# A minibinder against a CASTOR ACT domain-containing protein

The target is a CASTOR ACT domain-containing protein from an unclassified Erythrobacter.

Target sequence: MLTGLDPEMSSRAWCFHVLDEDGLIPQTAFAVIREAEGTCAILPAEVAPSSAPRFAKITLRVQSDLGGVGLTSAVSNTLAMSGIACNVIAALNHDHLLVPWDHRERAFKLLEKLSLDARR

Starting binder sequence: GLRIDIELLSVKLTRKDNVTTFNLTLRARYRRDDEEEEKEAILEFYARKEYDEDVSEEEIEEEDEKVAKRVIKTAKRYARDKAENVAAKEAQ

The predicted pose of the binder on its target:
């Protein structure tokens, strides 16, 4: 059962990026994930070519529950039902959603509606 | 035309236990040939190198020097790429 999400959208666009082999990380990185293909980082979009896919970052300001089973599913399903991709970074305190930049306003409104319905 | 100047402002190494952390600060200045305004950005980076417990301090120091040289080069390339990408987007 959702009890409210309190979504907040970052004003900047973000990109997924593969870092160089030497492990250098820009301080502006939101997240760094080591994969078999290399180290992925979520960086502000200004460092990427204009052809790179851009994402909006929406933080769910409710406290994250790493042991819970409902929040991520409900959020992802809600966005999927409207044709919006959802990339979830589940962190210790909050879940962060990366959605396509062009869909960010629709995604945010859907999350606000979901948040309001849960508070009722 | 785009003029780009990348300056290394600092490289600081911090060692704790078997980990060296490298903190780099660079200044990027750029200006398109058809503009008078020069733009400036400060870019900050970090890197970590973790060593096995049986690596001596002398070996760590030697390897840290090599790592520092590599990460400085990479940071300068990143800063140049960033300046180029920002300038290209502003021209659109």
């Amino acid at each position: 059962m959702l009890t409210g999400l309190d979504p907040e959208m970052s004003s900047r666009a973000w990109c997924f990026h593969v870092l160089d082999e030497d492990g250098l990380i820009p301080q502006t990185a939101f997240a760094v994930i080591r994969e078999a293909e290399g180290t992925c980082a979520i960086l502000p979009a200004e460092v990427a070519p204009s052809s790179a896919p851009r994402f909006a970052k929406i933080t769910l300001r409710v406290q994250s529950d790493l042991g819970g089973v409902g929040l991520t599913s409900a959020v992802s399903n809600t966005l999927a039902m409207s044709g919006i991709a959802c990339n979830v970074i589940a962190a210790l305190n909050h879940d962060h959603l990366l959605v396509p930049w062009d869909h960010r306003e629709r995604a945010f409104k859907l999350l606000e509606k979901l948040s309001l319905d849960a508070r009722r | 035309g785009l003029r780009i100047d990348i300056e290394l402002l600092s490289v600081k190494l911090t060692r704790k236990d078997n980990v060296t952390t490298f903190n780099l600060t660079l200044r990027a200045r750029y200006r398109r040939d058809d503009e008078e305004e020069e733009k400036e950005a400060i870019l900050e980076f970090y890197a970590r190198k973790e060593y096995d417990e049986d690596v001596s301090e002398e070996e760590i120091e030697e390897e840290d020097e090599k790592v520092a040289k590599r990460v400085i080069k990479t940071a300068k390339r990143y800063a140049r790429d960033k300046a180029e990408n920002v300038a290209a987007k502003e021209a659109q």

All the structures and outcomes here are computed predictions, and none has been confirmed by experiment.

## Strand and helix contacts with the target's loops

The first variant combines A47H and K89I. Ala47, on the binder's third strand, rests against the target's Leu24, while Lys89, on the binder's helix, hydrogen bonds to the backbone of target Ala45 and Ala48 and touches Ser50. When both mutations are introduced, predicted binding is greatly weakened. No reliable arrangement of the complex emerges. Histidine may be too bulky beside Leu24, and isoleucine cannot make lysine's side-chain hydrogen bonds, but the two effects cannot be separated.

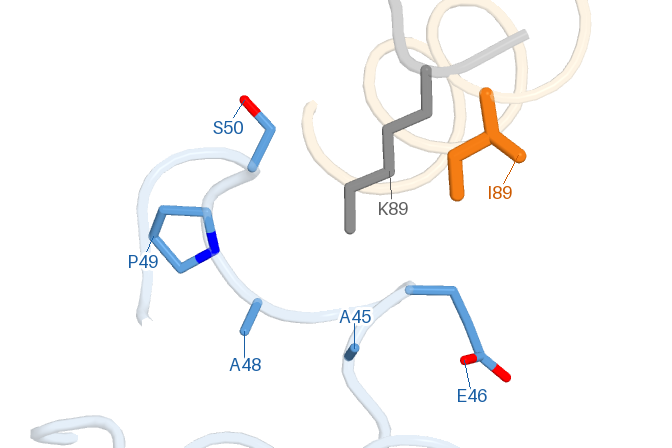
K89I near the target's Ala45, Ala48 and Ser50, with the old side chain in gray, the new one in orange and target residues in blue. Only one of the repeated predictions is pictured each time, with dashes for its possible hydrogen bonds; the text counts only contacts that most of the models share.

V71L changes a helix residue that lies against the target's Asp22 and Leu24. This form is predicted to perform better than the starting sequence and becomes the parent sequence. Leucine keeps the same partners, and its extra reach probably fills the space beside Leu24 more snugly. Farther along the helix, Tyr78 gains contact with target His17 and Leu24, and Lys82 with Glu46, although Asn85 and Lys89 give up some hydrogen bonds to the target's backbone.

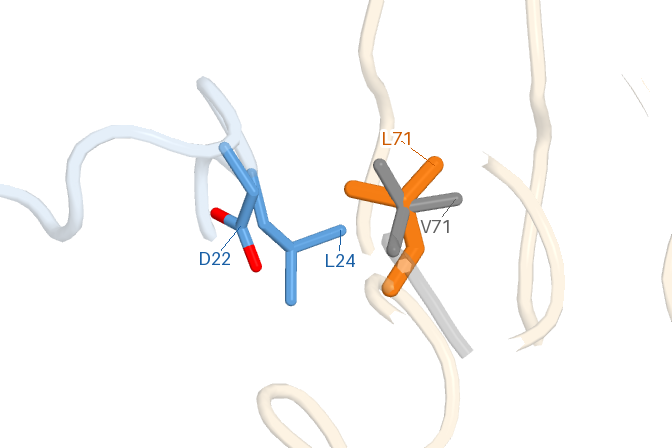
V71L beside the target's Asp22 and Leu24.

T74K replaces a threonine one helical turn along, which touches target Asp20 and Leu24 and hydrogen bonds to Asp22. The prediction is a large loss in affinity. Lysine forms salt bridges with both aspartates, but it leaves Leu24, the binder's Arg77 loses its own bridge to Asp20, and binder Arg48 comes close to the like-charged target Arg34. Exposed salt bridges often yield little once water is displaced, and these seem not to repay the disturbed packing.

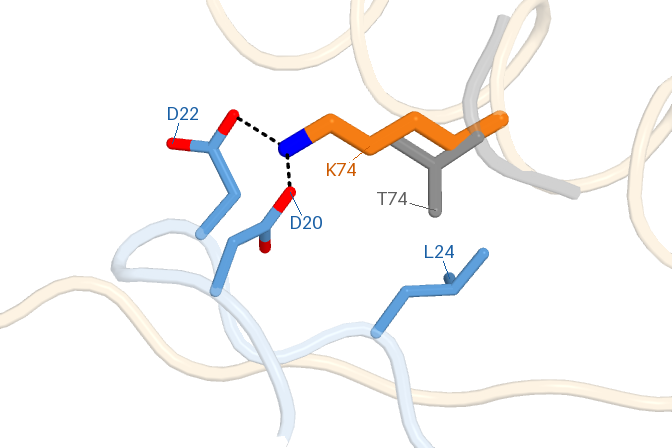
T74K with the target's Asp20, Asp22 and Leu24.

## The paired strand and the adjoining helix

E44Q and N85D come together. The binder's Glu44 lies against target Gln27 and pairs with it backbone to backbone, while Asn85 touches target Glu46 and hydrogen bonds to the backbone of Glu46 and Ala48. Carrying both mutations, the modelled complex appears less stable than the parent's. Gln44 keeps the old contacts, but Asp85 moves to target Pro49 and Ser50, and the binder's Ala47 and Tyr78 come away from Leu24. Aspartate cannot donate hydrogen bonds as the amide does, and Glu46 may repel it, though neither mutation is tested alone.

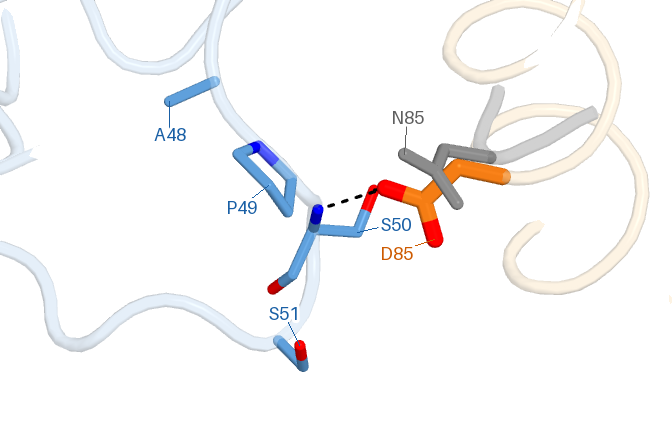
N85D near the target's Ala48, Pro49 and Ser50, with the old binder superimposed on the new pose.

E44F and Y46W both lie on the binder's third strand. Glu44 pairs with the backbone of target Gln27, and Tyr46 pairs with that of Ile25 while touching both residues. With the two mutations in place, predicted binding is much weaker. The backbone hydrogen bonds survive, and the only contact lost is between binder position 46 and Gln27, which hardly explains so large a drop.

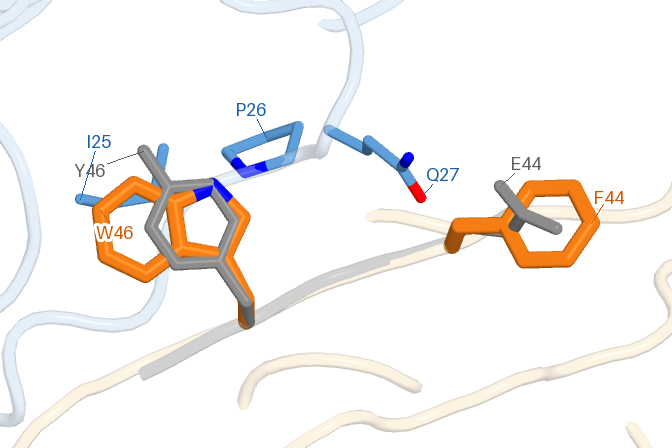
E44F and Y46W opposite the target's Ile25, Pro26 and Gln27.

The next variant joins F45L to R70L. The binder's Phe45 covers target Leu24, Ile25 and Pro26, whereas Arg70, on the helix, only grazes Asp22. This form is predicted to perform far worse than the parent, and it settles into no trustworthy binding mode. It gives up both a broad nonpolar contact and a positive charge near an acidic loop, and either could matter.

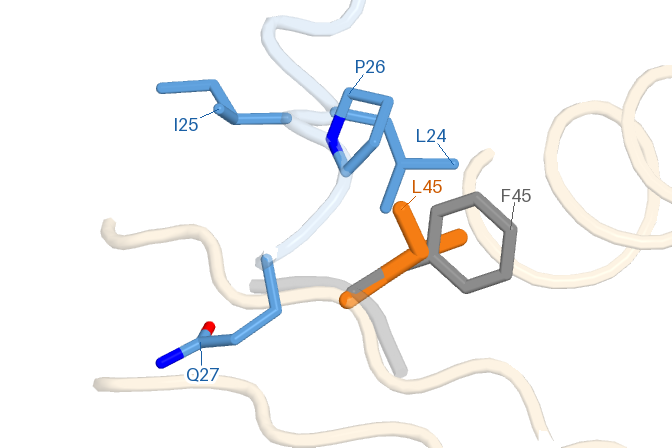
F45L by the target's Leu24, Ile25 and Pro26, with the variant superimposed on the parent's pose.

A75R alters a helix alanine that is only just within reach of target Leu24. The computed result is a large loss in affinity, again without a dependable pose. A long, charged side chain probably finds no room where the helix closes over this leucine.

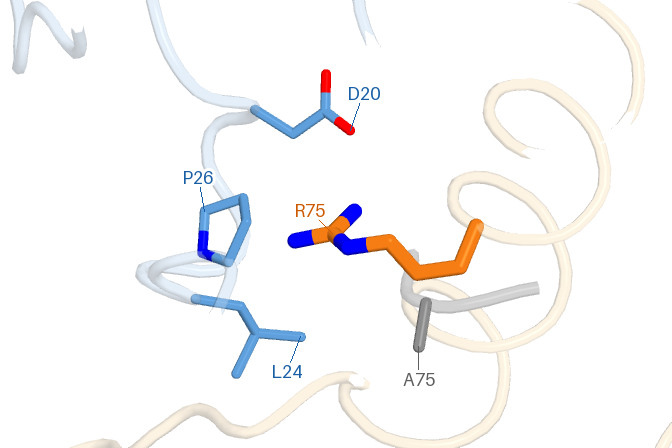
A75R near the target's Asp20, Leu24 and Pro26.

F45L is then made alone, removing the ring that spans target Leu24, Ile25 and Pro26. The modelled complex appears less stable than the parent's. Leucine reaches only Pro26, and the binder's Tyr78 slips off His17 and Leu24, so the broad ring likely holds this nonpolar cluster together. The loss is smaller than with R70L included, which suggests that mutation adds a cost of its own.

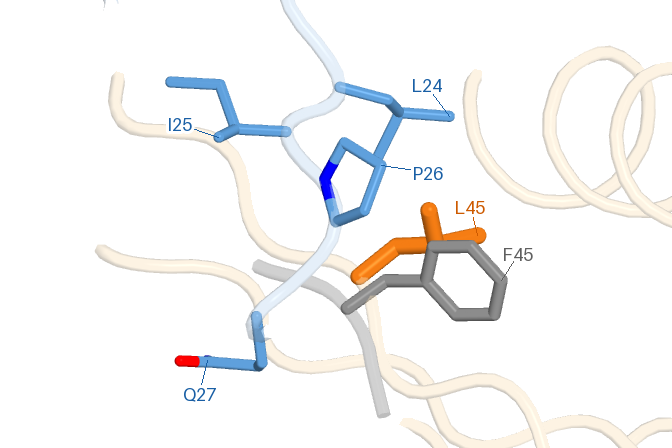
F45L against the target's Leu24, Ile25 and Pro26.

## Around the target's Glu46 and Gln27

K82F replaces a helix lysine that lies against target Glu46 and Val47 and forms a salt bridge with Glu46. When it is introduced, predicted binding improves, and this variant, which retains V71L, becomes the parent sequence. Phenylalanine keeps contact with both residues, and a backbone hydrogen bond to Glu46 appears. The binder's Val86 also meets Glu46, while Val67 and Arg70 engage target Asp22 as Thr74 loses its hydrogen bond there. A rigid ring on Val47 and the aliphatic part of Glu46 seems worth more than a flexible, exposed ion pair.

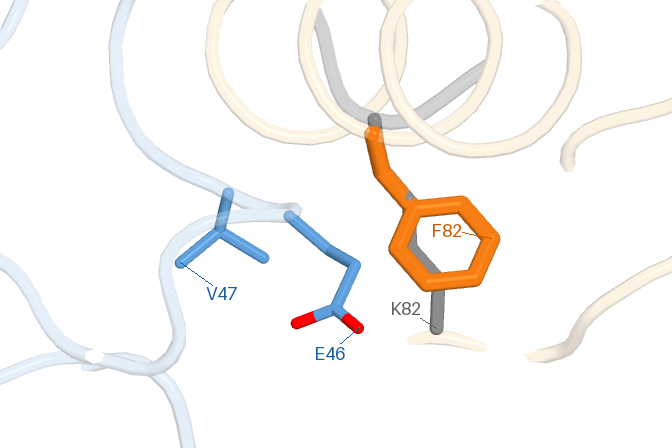
K82F with the target's Glu46 and Val47.

E44D shortens the strand residue that touches and pairs with target Gln27. This form is predicted to perform on a par with the parent, which stays as it is. Aspartate keeps both interactions, and elsewhere binder Lys89 forms a salt bridge with Glu46. The pairing runs through the backbone, which probably explains why this small change is tolerated.

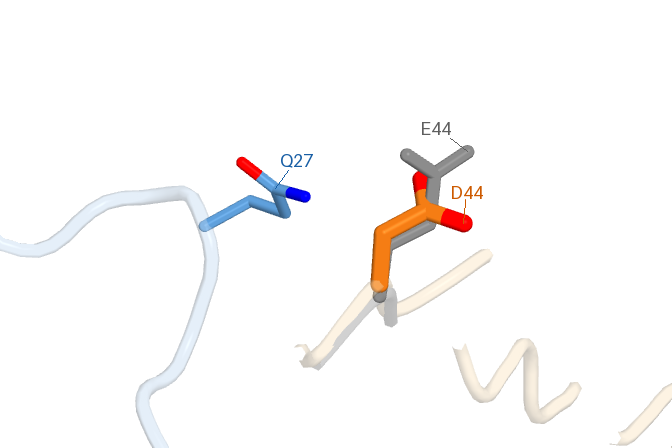
E44D opposite the target's Gln27.

## The helix face from Asp20 to Ala48 of the target

T74Y and Y78I change successive turns of the binder's helix. Thr74 touches target Asp20 and Leu24, while Tyr78 lies among His17, Leu24, Pro26 and Val47 and hydrogen bonds to His17. The prediction for the pair is a loss in affinity. Tyr74 touches Asp20 and Asp22 but, like the lysine before it, misses Leu24, and Ile78 reaches only Val47. Both sites lose nonpolar contact, so either may contribute.

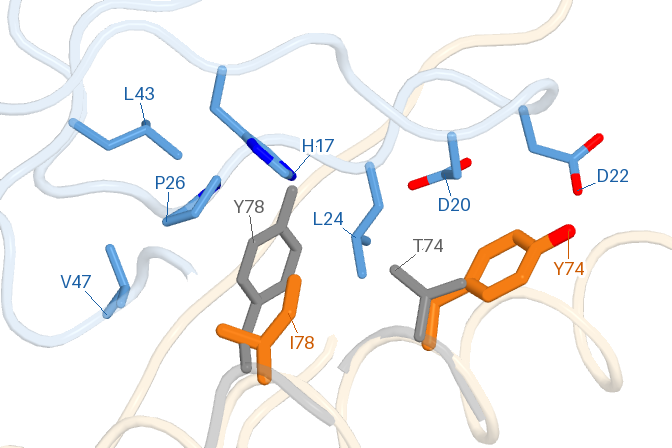
T74Y and Y78I among the target's His17, Asp20, Asp22, Leu24, Pro26 and Val47.

Y78V changes only the tyrosine, with its contacts to target His17, Leu24, Pro26 and Val47. The modelled complex appears less stable than the parent's. Valine, like isoleucine, touches just Val47, and a short branched side chain seems unable to span this pocket.

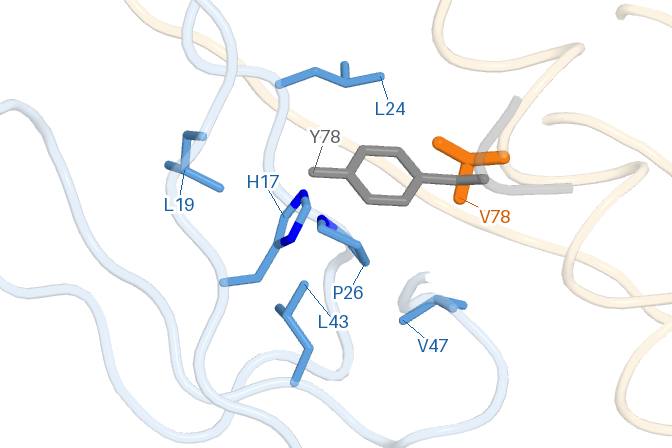
Y78V facing the target's His17, Leu24, Pro26 and Val47.

Y78W puts a larger ring in place of the same tyrosine. When it is introduced, predicted binding is weakened. Tryptophan touches target His17, Pro26 and Leu43, but loses Leu24, Val47 and the hydrogen bond to His17. The binder's Phe82 also loses its backbone bond to Glu46, and Val67 and Thr74 lose contact with the target's aspartates. The bulkier ring probably pushes the helix out of position.

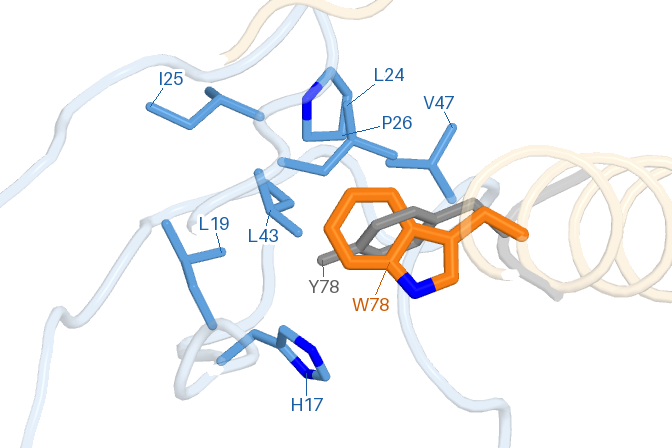
Y78W among the target's His17, Leu24, Pro26, Leu43 and Val47.

K89R changes a lysine near the helix's end that, in the current parent, merely brushes target Glu46. This form is predicted to perform about as well as the parent and is not carried forward. Arginine lies against Glu46 and forms a salt bridge with it, but an ion pair at the rim presumably adds little.

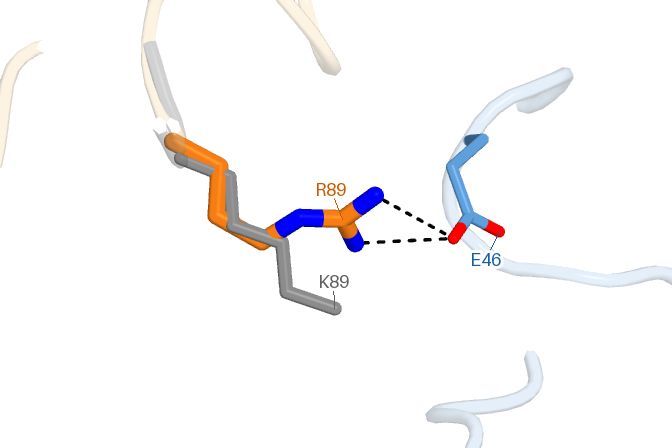
K89R beside the target's Glu46.

Y78F removes the hydroxyl from the binder ring that hydrogen bonds to target His17 and also contacts Leu24, Pro26 and Val47. The computed affinity is essentially unchanged, and the parent keeps its tyrosine. Phenylalanine loses the hydrogen bond but preserves the packing and adds target Leu43. Taken with the other substitutions here, this suggests that the size and shape of the ring matter more than its hydroxyl.

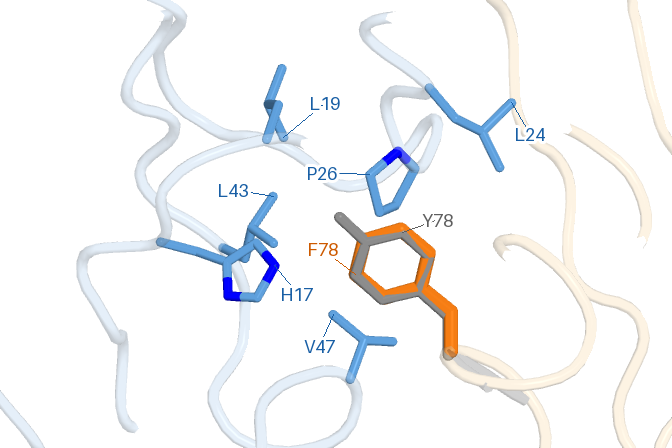
Y78F among the target's His17, Leu24, Pro26, Leu43 and Val47.

L71I exchanges the binder leucine on target Asp22 and Leu24 for its isomer. The modelled complex appears as stable as the parent's, and leucine stays. Isoleucine makes the same contacts. It branches like the original valine but has leucine's volume, so the earlier gain likely comes from size.

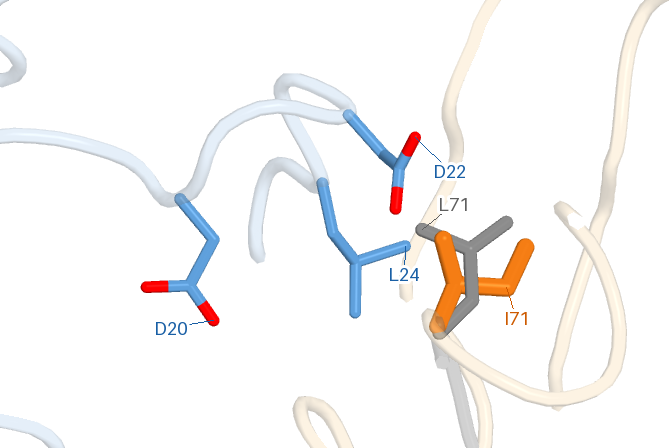
L71I beside the target's Asp20, Asp22 and Leu24.

R77K and D81N both sit on the binder's helix. In this parent Arg77 has no persistent contact with the target, and Asp81 touches target Ala48. When both are introduced, predicted binding improves, and the variant becomes the parent sequence. Lys77 likewise has no stable partner, whereas Asn81 keeps Ala48, adds Val47 and hydrogen bonds to the Val47 backbone. An amide can donate a hydrogen bond and removes a negative charge near an acidic surface. That makes D81N a plausible contributor, but neither mutation is tested separately.

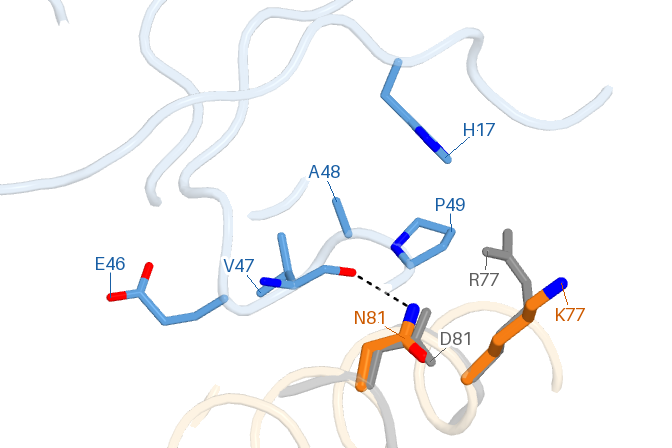
R77K and D81N, shown with the target's Glu46, Val47 and Ala48.

## What this target wants from a binder

The best design carries V71L, R77K, D81N and K82F. It is predicted to bind far better than the starting sequence, and its interface is modelled with confidence.

Final binder sequence: GLRIDIELLSVKLTRKDNVTTFNLTLRARYRRDDEEEEKEAILEFYARKEYDEDVSEEEIEEEDEKVAKRLIKTAKKYARNFAENVAAKEAQ

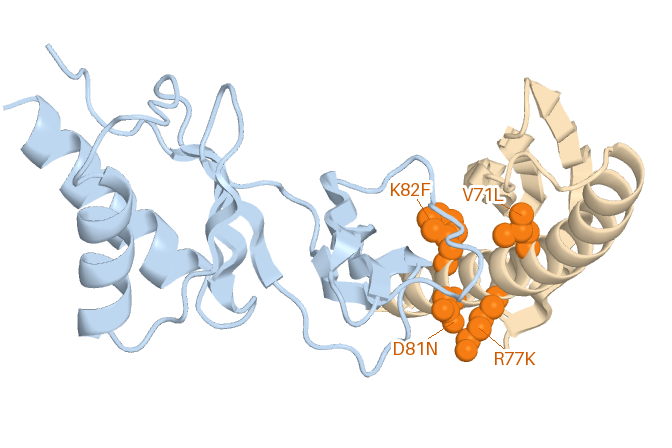
The final complex, with the target in pale blue, the binder in pale orange and side chains that differ from the start as orange spheres.

The predictions favor a binder that pairs a strand with the target's Ile25 and Gln27, through the backbone of binder residues 46 and 44, and builds a nonpolar cluster around target Leu24, Pro26 and Val47. On the binder, that cluster does best with phenylalanine at 45, leucine or isoleucine at 71, tyrosine or phenylalanine at 78, and phenylalanine at 82. The small Ala47, Thr74 and Ala75 are best kept, since every variant that enlarges one fares worse, although the change at 47 is never tested alone.

Around this core, the favored design has asparagines at binder positions 81 and 85 that hydrogen bond to the target's backbone from Ala45 to Ala48, and Arg70 paired with target Asp22. Glutamate or aspartate serves at binder position 44, and lysine or arginine at 89.

The predictions argue against long, charged side chains beside target Leu24, a smaller residue at binder position 45, and either a short branched residue or tryptophan at 78. More tentatively, because these changes come only in pairs, they discourage acids at 81 and 85 and larger aromatics at both 44 and 46. Although the target's surface here is acidic, added salt bridges alone bring no predicted gain, and close nonpolar packing appears to count for more.